Side-chain replacements in a minibinder against McbG

The target was the Escherichia coli protein McbG, with this sequence: MDIIEKRITKRHLSESELSGVNYYNCIFERIQLDNFNFRDCEFEKCRFVNCSIKNLKLNFFKLIDCEFKDCLLQGVNAADIMFPCTFSLVNCDLRFVDFISLRLQKSIFLSCRFRDCLFEETDLRKSDFTGSEFNNTEFRHSDLSHCDFSMTEGLDINPEINRILSIKIPQEAGLKILKRMGVVVGG

The starting design was a helical minibinder of 94 residues: SLIDKLIDLAREMARELRENDDLFRKYRPFAVLAYQSLLQMQAEGDFDEDDIEQIRERFREVLRKHARESGEDDEEEDLEEFFEEIMDRLEEEL

Predicted structure:
């Protein structure tokens, strides 16, 4: 079933499962998705604005050229998002969101709050994290080369398990990298 | 709240496992599963010290569902150990 160029503003969708639904160029505003199961669903050129998305289960899920703005994302395991996967996050709050084995080169993740999130085996080369905050959030076995982490807070990157060629980072994050390498920083 | 304490304990345990890469990868999916379960319980109502056994049974339900869906029986014992450790730490703080 294809849904094209619709503005969707229902405030709450409780526990549900959707299968075989394709959204093209749709706008989701102030939508609440709690305990949703998506199977064989595709979102292309969709925008999610001021949405709350919790406890998603994804099976054969496609996300192409989508934008999330001012959204809350909690308890999402993104391991089954199909390639190609392109999306941006602007001013989003993420908690327990795992990005696993994704190709997210040149992604836009501006002014987001990542809390208890994980990036595992993720290709993030040349991505923009400007203005984002990190709390108990890890990058593991990921390629962060040429990422822009300007004006970020709480960034803690382990250089022994990630590729970090030419990353742009604030001084605090640089000091944390030095401390992980055994350097005592003093003044 | 009791659920907030359980969430914090699960985070602490996940952080302690970071020093062993094999264990971290093994238990991180269980931490996400625990978090999702705790969010569900939080939506259902208030829990307190008298509800500890009900919370344990909820974790056992999650364990049984995971075993049916995964088909990997060797993970069931490790998942049960993870949940029981969370509950044991909660009871020590009470």
């Amino acid at each position: 079933m294809d849904i094209i160029e619709k503005r969707i503003t229902k405030r709450h969708l409780s526990e549900s499962e959707l299968s075989g639904v394709n959204y093209y160029n749709c706008i989701f505003e102030r939508i609440q998705l709690d305990n949703f199961n998506f199977r064989d669903c595709e979102f292309e050129k969709c925008r999610f604005v001021n949405c709350s998305i919790k406890n998603l289960k994804l099976n054969f899920f496609k996300l192409i050229d989508c934008e999330f703005k001012d959204c809350l994302l909690q308890g999402v395991n993104a391991a089954d998002i199909m390639f190609p996967c392109t999306f941006s996050l602007v001013n989003c709050d993420l908690r327990f969101v795992d990005f696993i084995s994704l190709r997210l080169q040149k992604s836009i993740f501006l002014s987001c709050r990542f809390r208890d999130c994980l990036f595992e085996e993720t290709d993030l080369r040349k991505s923009d994290f400007t203005g984002s905050e990190f709390n108990n959030t890890e990058f593991r076995h990921s390629d962060l080369s040429h990422c822009d982490f300007s004006m970020t807070e709480g960034l803690d990157i382990n250089p022994e398990i990630n590729r970090i060629l030419s990353i742009k980072i604030p001084q605090e994050a640089g000091l944390k990298i030095l401390k992980r390498m055994g350097v005592v920083v003093g003044g | 709240s009791l659920i907030d304490k359980l969430i914090d304990l699960a985070r602490e345990m996940a952080r302690e496992l970071r020093e062993n890469d094999d264990l971290f990868r093994k238990y991180r999916p269980f931490a996400v599963l625990a978090y999702q379960s705790l969010l569900q319980m939080q939506a259902e109502g208030d829990f307190d010290e008298d509800d500890i056994e009900q919370i344990r049974e909820r974790f056992r339900e999650v364990l049984r569902k995971h075993a049916r869906e995964s088909g990997e029986d060797d993970e069931e014992e490790d998942l049960e150990e993870f949940f029981e450790e969370i509950m044991d730490r909660l009871e020590e703080e009470l």

The site on McbG consisted mostly of strands and loops. It offered hydrophobic surface at F96 and L118, beside a polar stretch formed by N55, Q74, G75 and N77. Charges of both signs lay around these, including the acidic D98, D116 and E138 and the basic K57, R95, R115 and R140.

Every structure and binding effect described here was predicted by computation, not measured. Each mutant was built from the best design up to that point, called the reference, and compared with it.

The first mutant carried Q36Y, in the binder's second helix. The starting design had no reliable placement on McbG, so Q36 had no known partners. The mutant ranked just as poorly, and the aromatic ring left the placement unresolved.

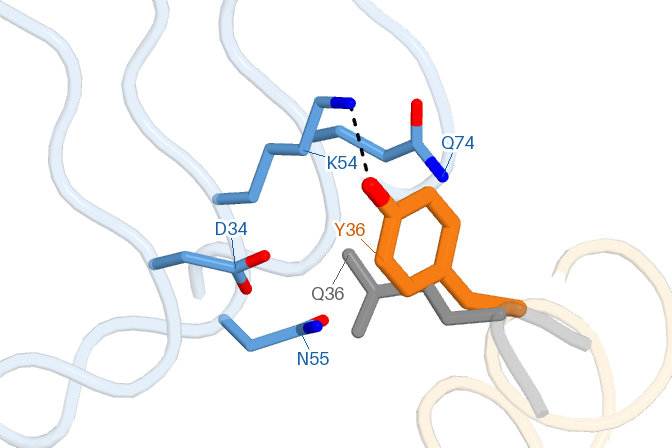
Q36Y near target D34, K54, N55 and Q74, with the old binder laid onto the new pose, the old side chain gray, the new one orange and target residues blue. The close-ups each come from a single predicted structure, whose polar contacts are dashed; only those that persist from model to model count as bonds in the text.

F24W enlarged an aromatic residue on the same helix, also without assignable contacts. The ranking stayed equally low, and the binder still found no settled position.

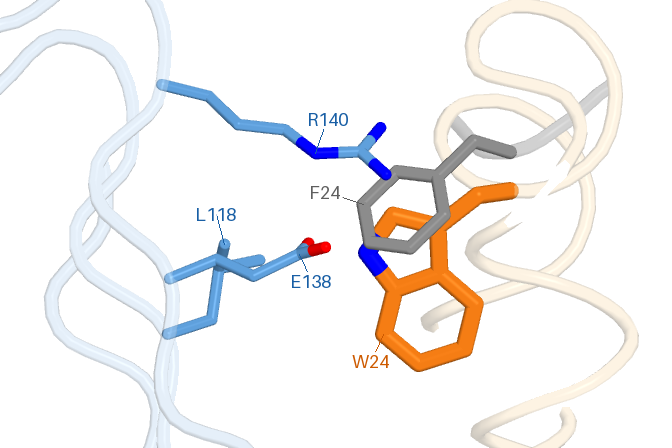
F24W with target L118, E138 and R140.

D21Y exchanged an acid on the second helix, its partners likewise unknown, for tyrosine. This mutant ranked no higher than the reference and gave no dependable interface.

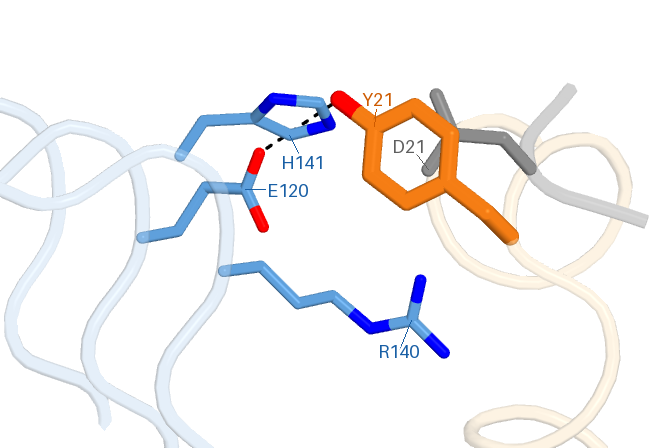
D21Y beside target E120, R140 and H141.

D21T replaced the same aspartate with a small, neutral polar residue. Again the ranking did not move. Neither a large nor a small substitute was enough to locate the binder.

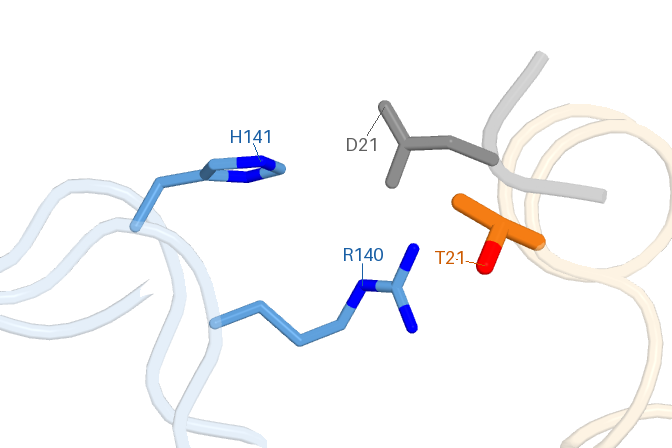
D21T with target R140 and H141.

Q36I returned to the binder's unplaced glutamine with a branched hydrophobic side chain. It ranked level with the starting design. Like tyrosine, isoleucine produced no trustworthy complex.

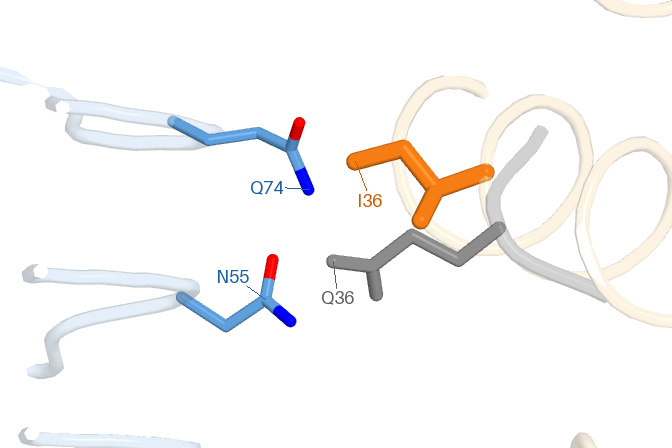
Q36I near target N55 and Q74, with the old binder overlaid on the new pose.

E69D shortened an acid in the binder's third helix that had no established contacts. The result ranked as low as before, with the binding geometry still uncertain.

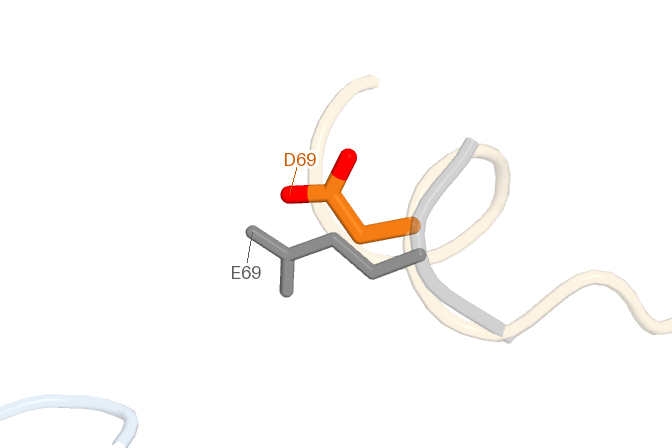
E69D, with the old binder overlaid on the new pose and no target residue near enough to draw.

R28I and Y35P came together in the second helix, where neither original residue could yet be assigned a partner. The pair left the poor ranking unchanged and the binder unplaced. Proline usually disrupts a helix, but so poor a reference could have hidden any damage. None of the replacements so far was kept.

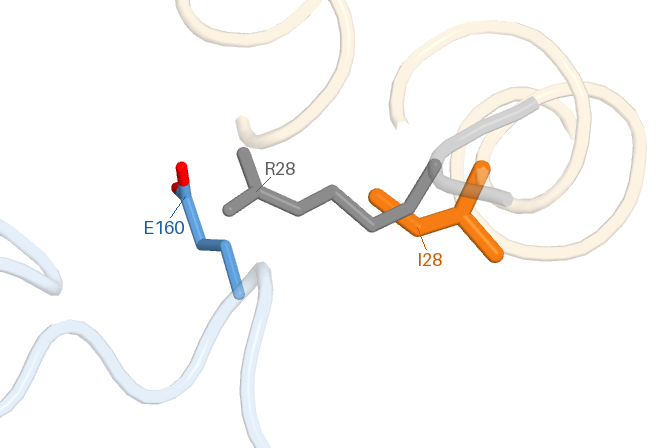
R28I near target E160, with the old binder overlaid on the new pose.

Q40E turned an amide on the second helix, again without defined contacts, into an acid of similar size. The mutant ranked higher and became the reference. E40 only grazed target N35 and N55, which hardly explained the gain. Attraction to nearby target K57 may have contributed, though no such salt bridge appeared at this stage.

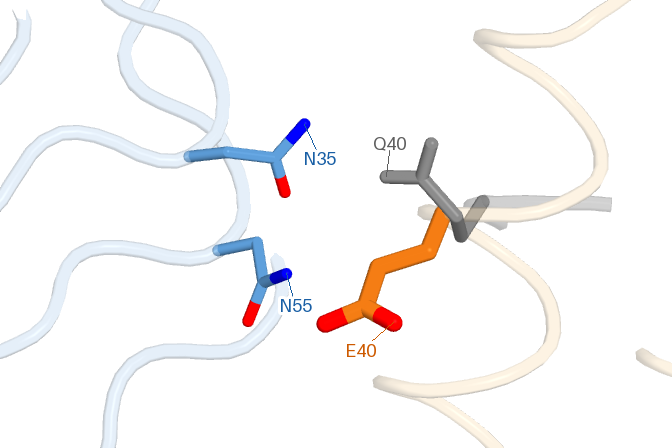
Q40E with target N35 and N55.

R11E reversed a charge in the binder's first helix. R11 had rested against target F96 and formed a salt bridge with D116, but lay close to the positive R115. Predicted affinity rose sharply, and the replacement was carried forward. E11 kept the F96 contact and paired with R115, although it now had a like charge nearby in D116. Elsewhere, binder R15 took up a salt bridge with D116 and binder A14 met F96, while binder R25 lost its bridge to target E120. The likely benefit was better charge matching, since the target's adjacent R115 and D116 now each had an opposite partner.

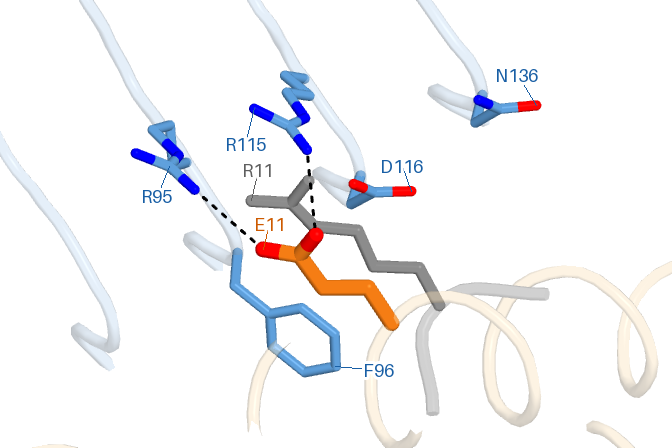
R11E among target R95, F96, R115, D116 and N136.

R28W put tryptophan into the second helix. The arginine had lain against target F96 and L118, made a salt bridge with D98 and hydrogen-bonded to the backbone of D116. This mutant ranked far lower and was discarded. The binder could no longer be placed reliably at all. Arginine probably suited this spot because its flexible stem covered hydrophobic surface while its charged tip satisfied polar partners, a combination the rigid, neutral ring could not reproduce.

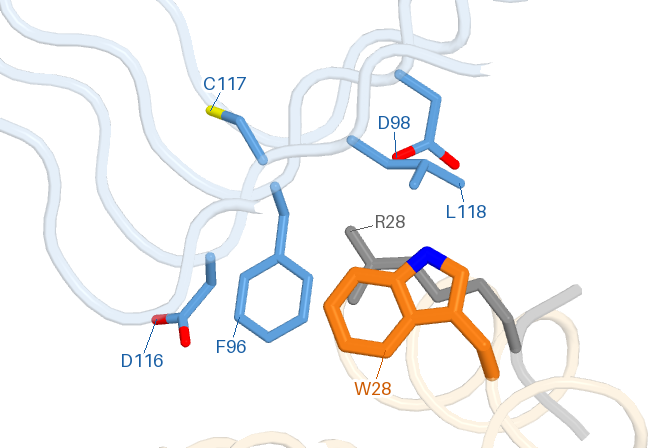
R28W with target F96, D98, D116, C117 and L118.

R18V changed a binder loop residue that had touched and hydrogen-bonded to target N136 and paired with E138, while sitting near the positive R180. Predicted affinity was about the same, so the reference kept R18. V18 leaned on E138, binder Y35 reached target R95, and binder Q36 gained contacts with target N55 and G75. In exchange, binder R15 lost its bridge to D116, binder V32 its contact with F96, and binder E40 its hydrogen bond to N55. The gains, along with relief from repulsion, may have offset the losses.

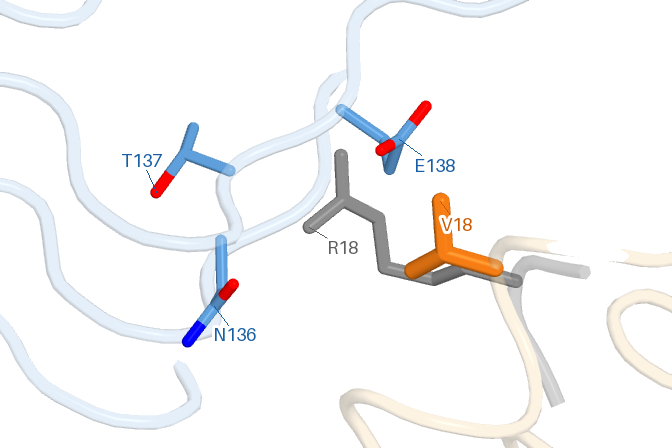
R18V beside target N136, T137 and E138.

R15N shortened and neutralized a first-helix residue that had bridged to target D116 and touched N136, close to the like charge of R115. Predicted affinity fell steeply, and R15 stayed. N15 still touched N136 but had no salt bridge. Binder R18, R25 and A31 gained contacts with target R140, E120 and F96, respectively, without making up the difference. Losing the positive charge plausibly left target D116 facing binder E11 uncompensated. The bridge alone was probably not the whole explanation, since R18V had lost it at little cost.

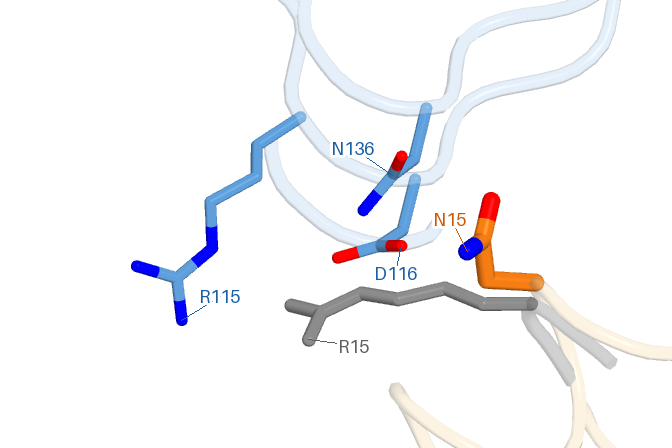
R15N with target R115, D116 and N136.

A10V, in the binder's first helix, was combined with E72R, in a loop. Neither original residue had any persistent contact with McbG. The double mutant ranked higher, and both replacements entered the reference. The new side chains made no lasting target contacts either, so the interface did not explain the result. An effect on the binder's own packing or overall charge was possible, and neither replacement could be credited alone.

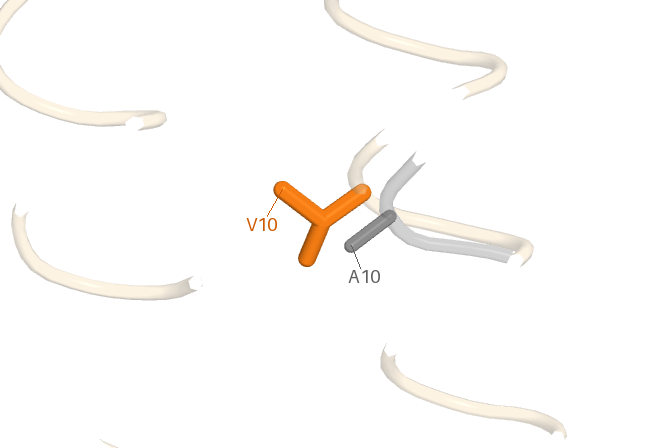
A10V, with no target residue close enough to be shown.

V32L lengthened a hydrophobic residue on the second helix that had touched target F96. Predicted affinity rose, making this mutant the reference. L32 retained F96 and also reached target G75, N77 and D98, while binder F24 gained contact with target E138. Leucine's extra reach probably filled space that valine had left open, and it is also generally more comfortable in a helix.

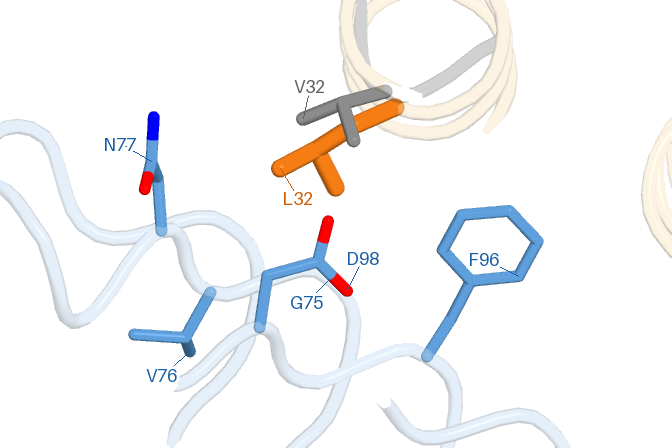
V32L among target G75, V76, N77, F96 and D98.

F24V removed a second-helix ring that had lain against target L118, E138 and R140. The mutant ranked slightly higher and was kept. V24 touched only R140, but binder E19 gained a backbone hydrogen bond with target E138 and a salt bridge with R180. It also came near the like charge of target D156, and binder R18 lost its bridge to E138. The smaller side chain may have let the neighboring loop settle differently, for a small net benefit.

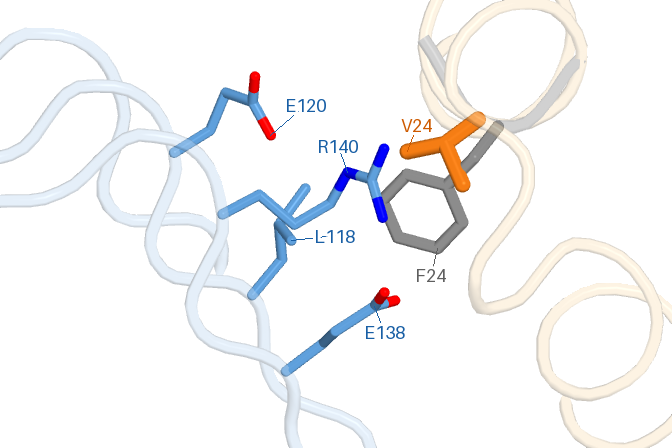
F24V with target L118, E120, E138 and R140.

That mutant was the best design overall, carrying A10V, R11E, F24V, V32L, Q40E and E72R. It ranked far higher than the start, and its interface was predicted with confidence. Its sequence was: SLIDKLIDLVEEMARELRENDDLVRKYRPFALLAYQSLLEMQAEGDFDEDDIEQIRERFREVLRKHARESGRDDEEEDLEEFFEEIMDRLEEEL

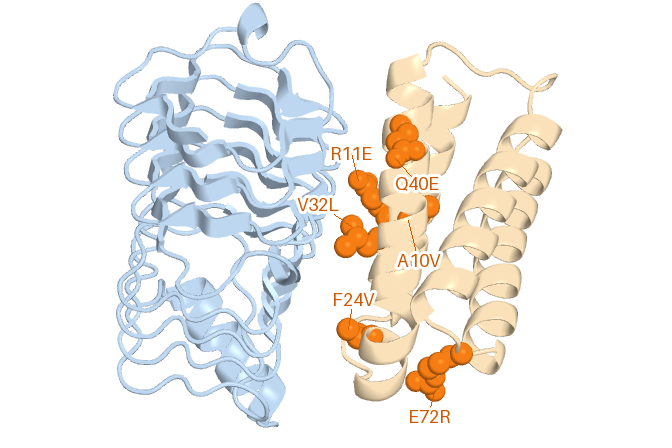
The whole final complex, with the target pale blue, the binder pale orange and side chains that differ from the start as orange spheres.

Taken together, the predictions favored a binder that surrounded target F96 and matched the charges around it. Binder E11, A14, R28, A31, L32 and Y35 all touched that ring, and leucine served better than valine at position 32. Position 11 favored an acid over arginine, pairing first with target R115 and, in the final complex, with R95. Positions 15 and 28 favored arginine, facing target D116 and D98 respectively.

Toward the edges, the predictions favored glutamate at binder position 40, which ended up engaging target N55 and K57, and slightly preferred valine to phenylalanine at position 24. Binder D8, E19 and D21 supplied further acids opposite target R95, R180 and R140, although their individual worth was not established. The changes to avoid, on these predictions, were a positive charge at position 11, a short neutral residue in place of R15, and a bulky aromatic in place of R28.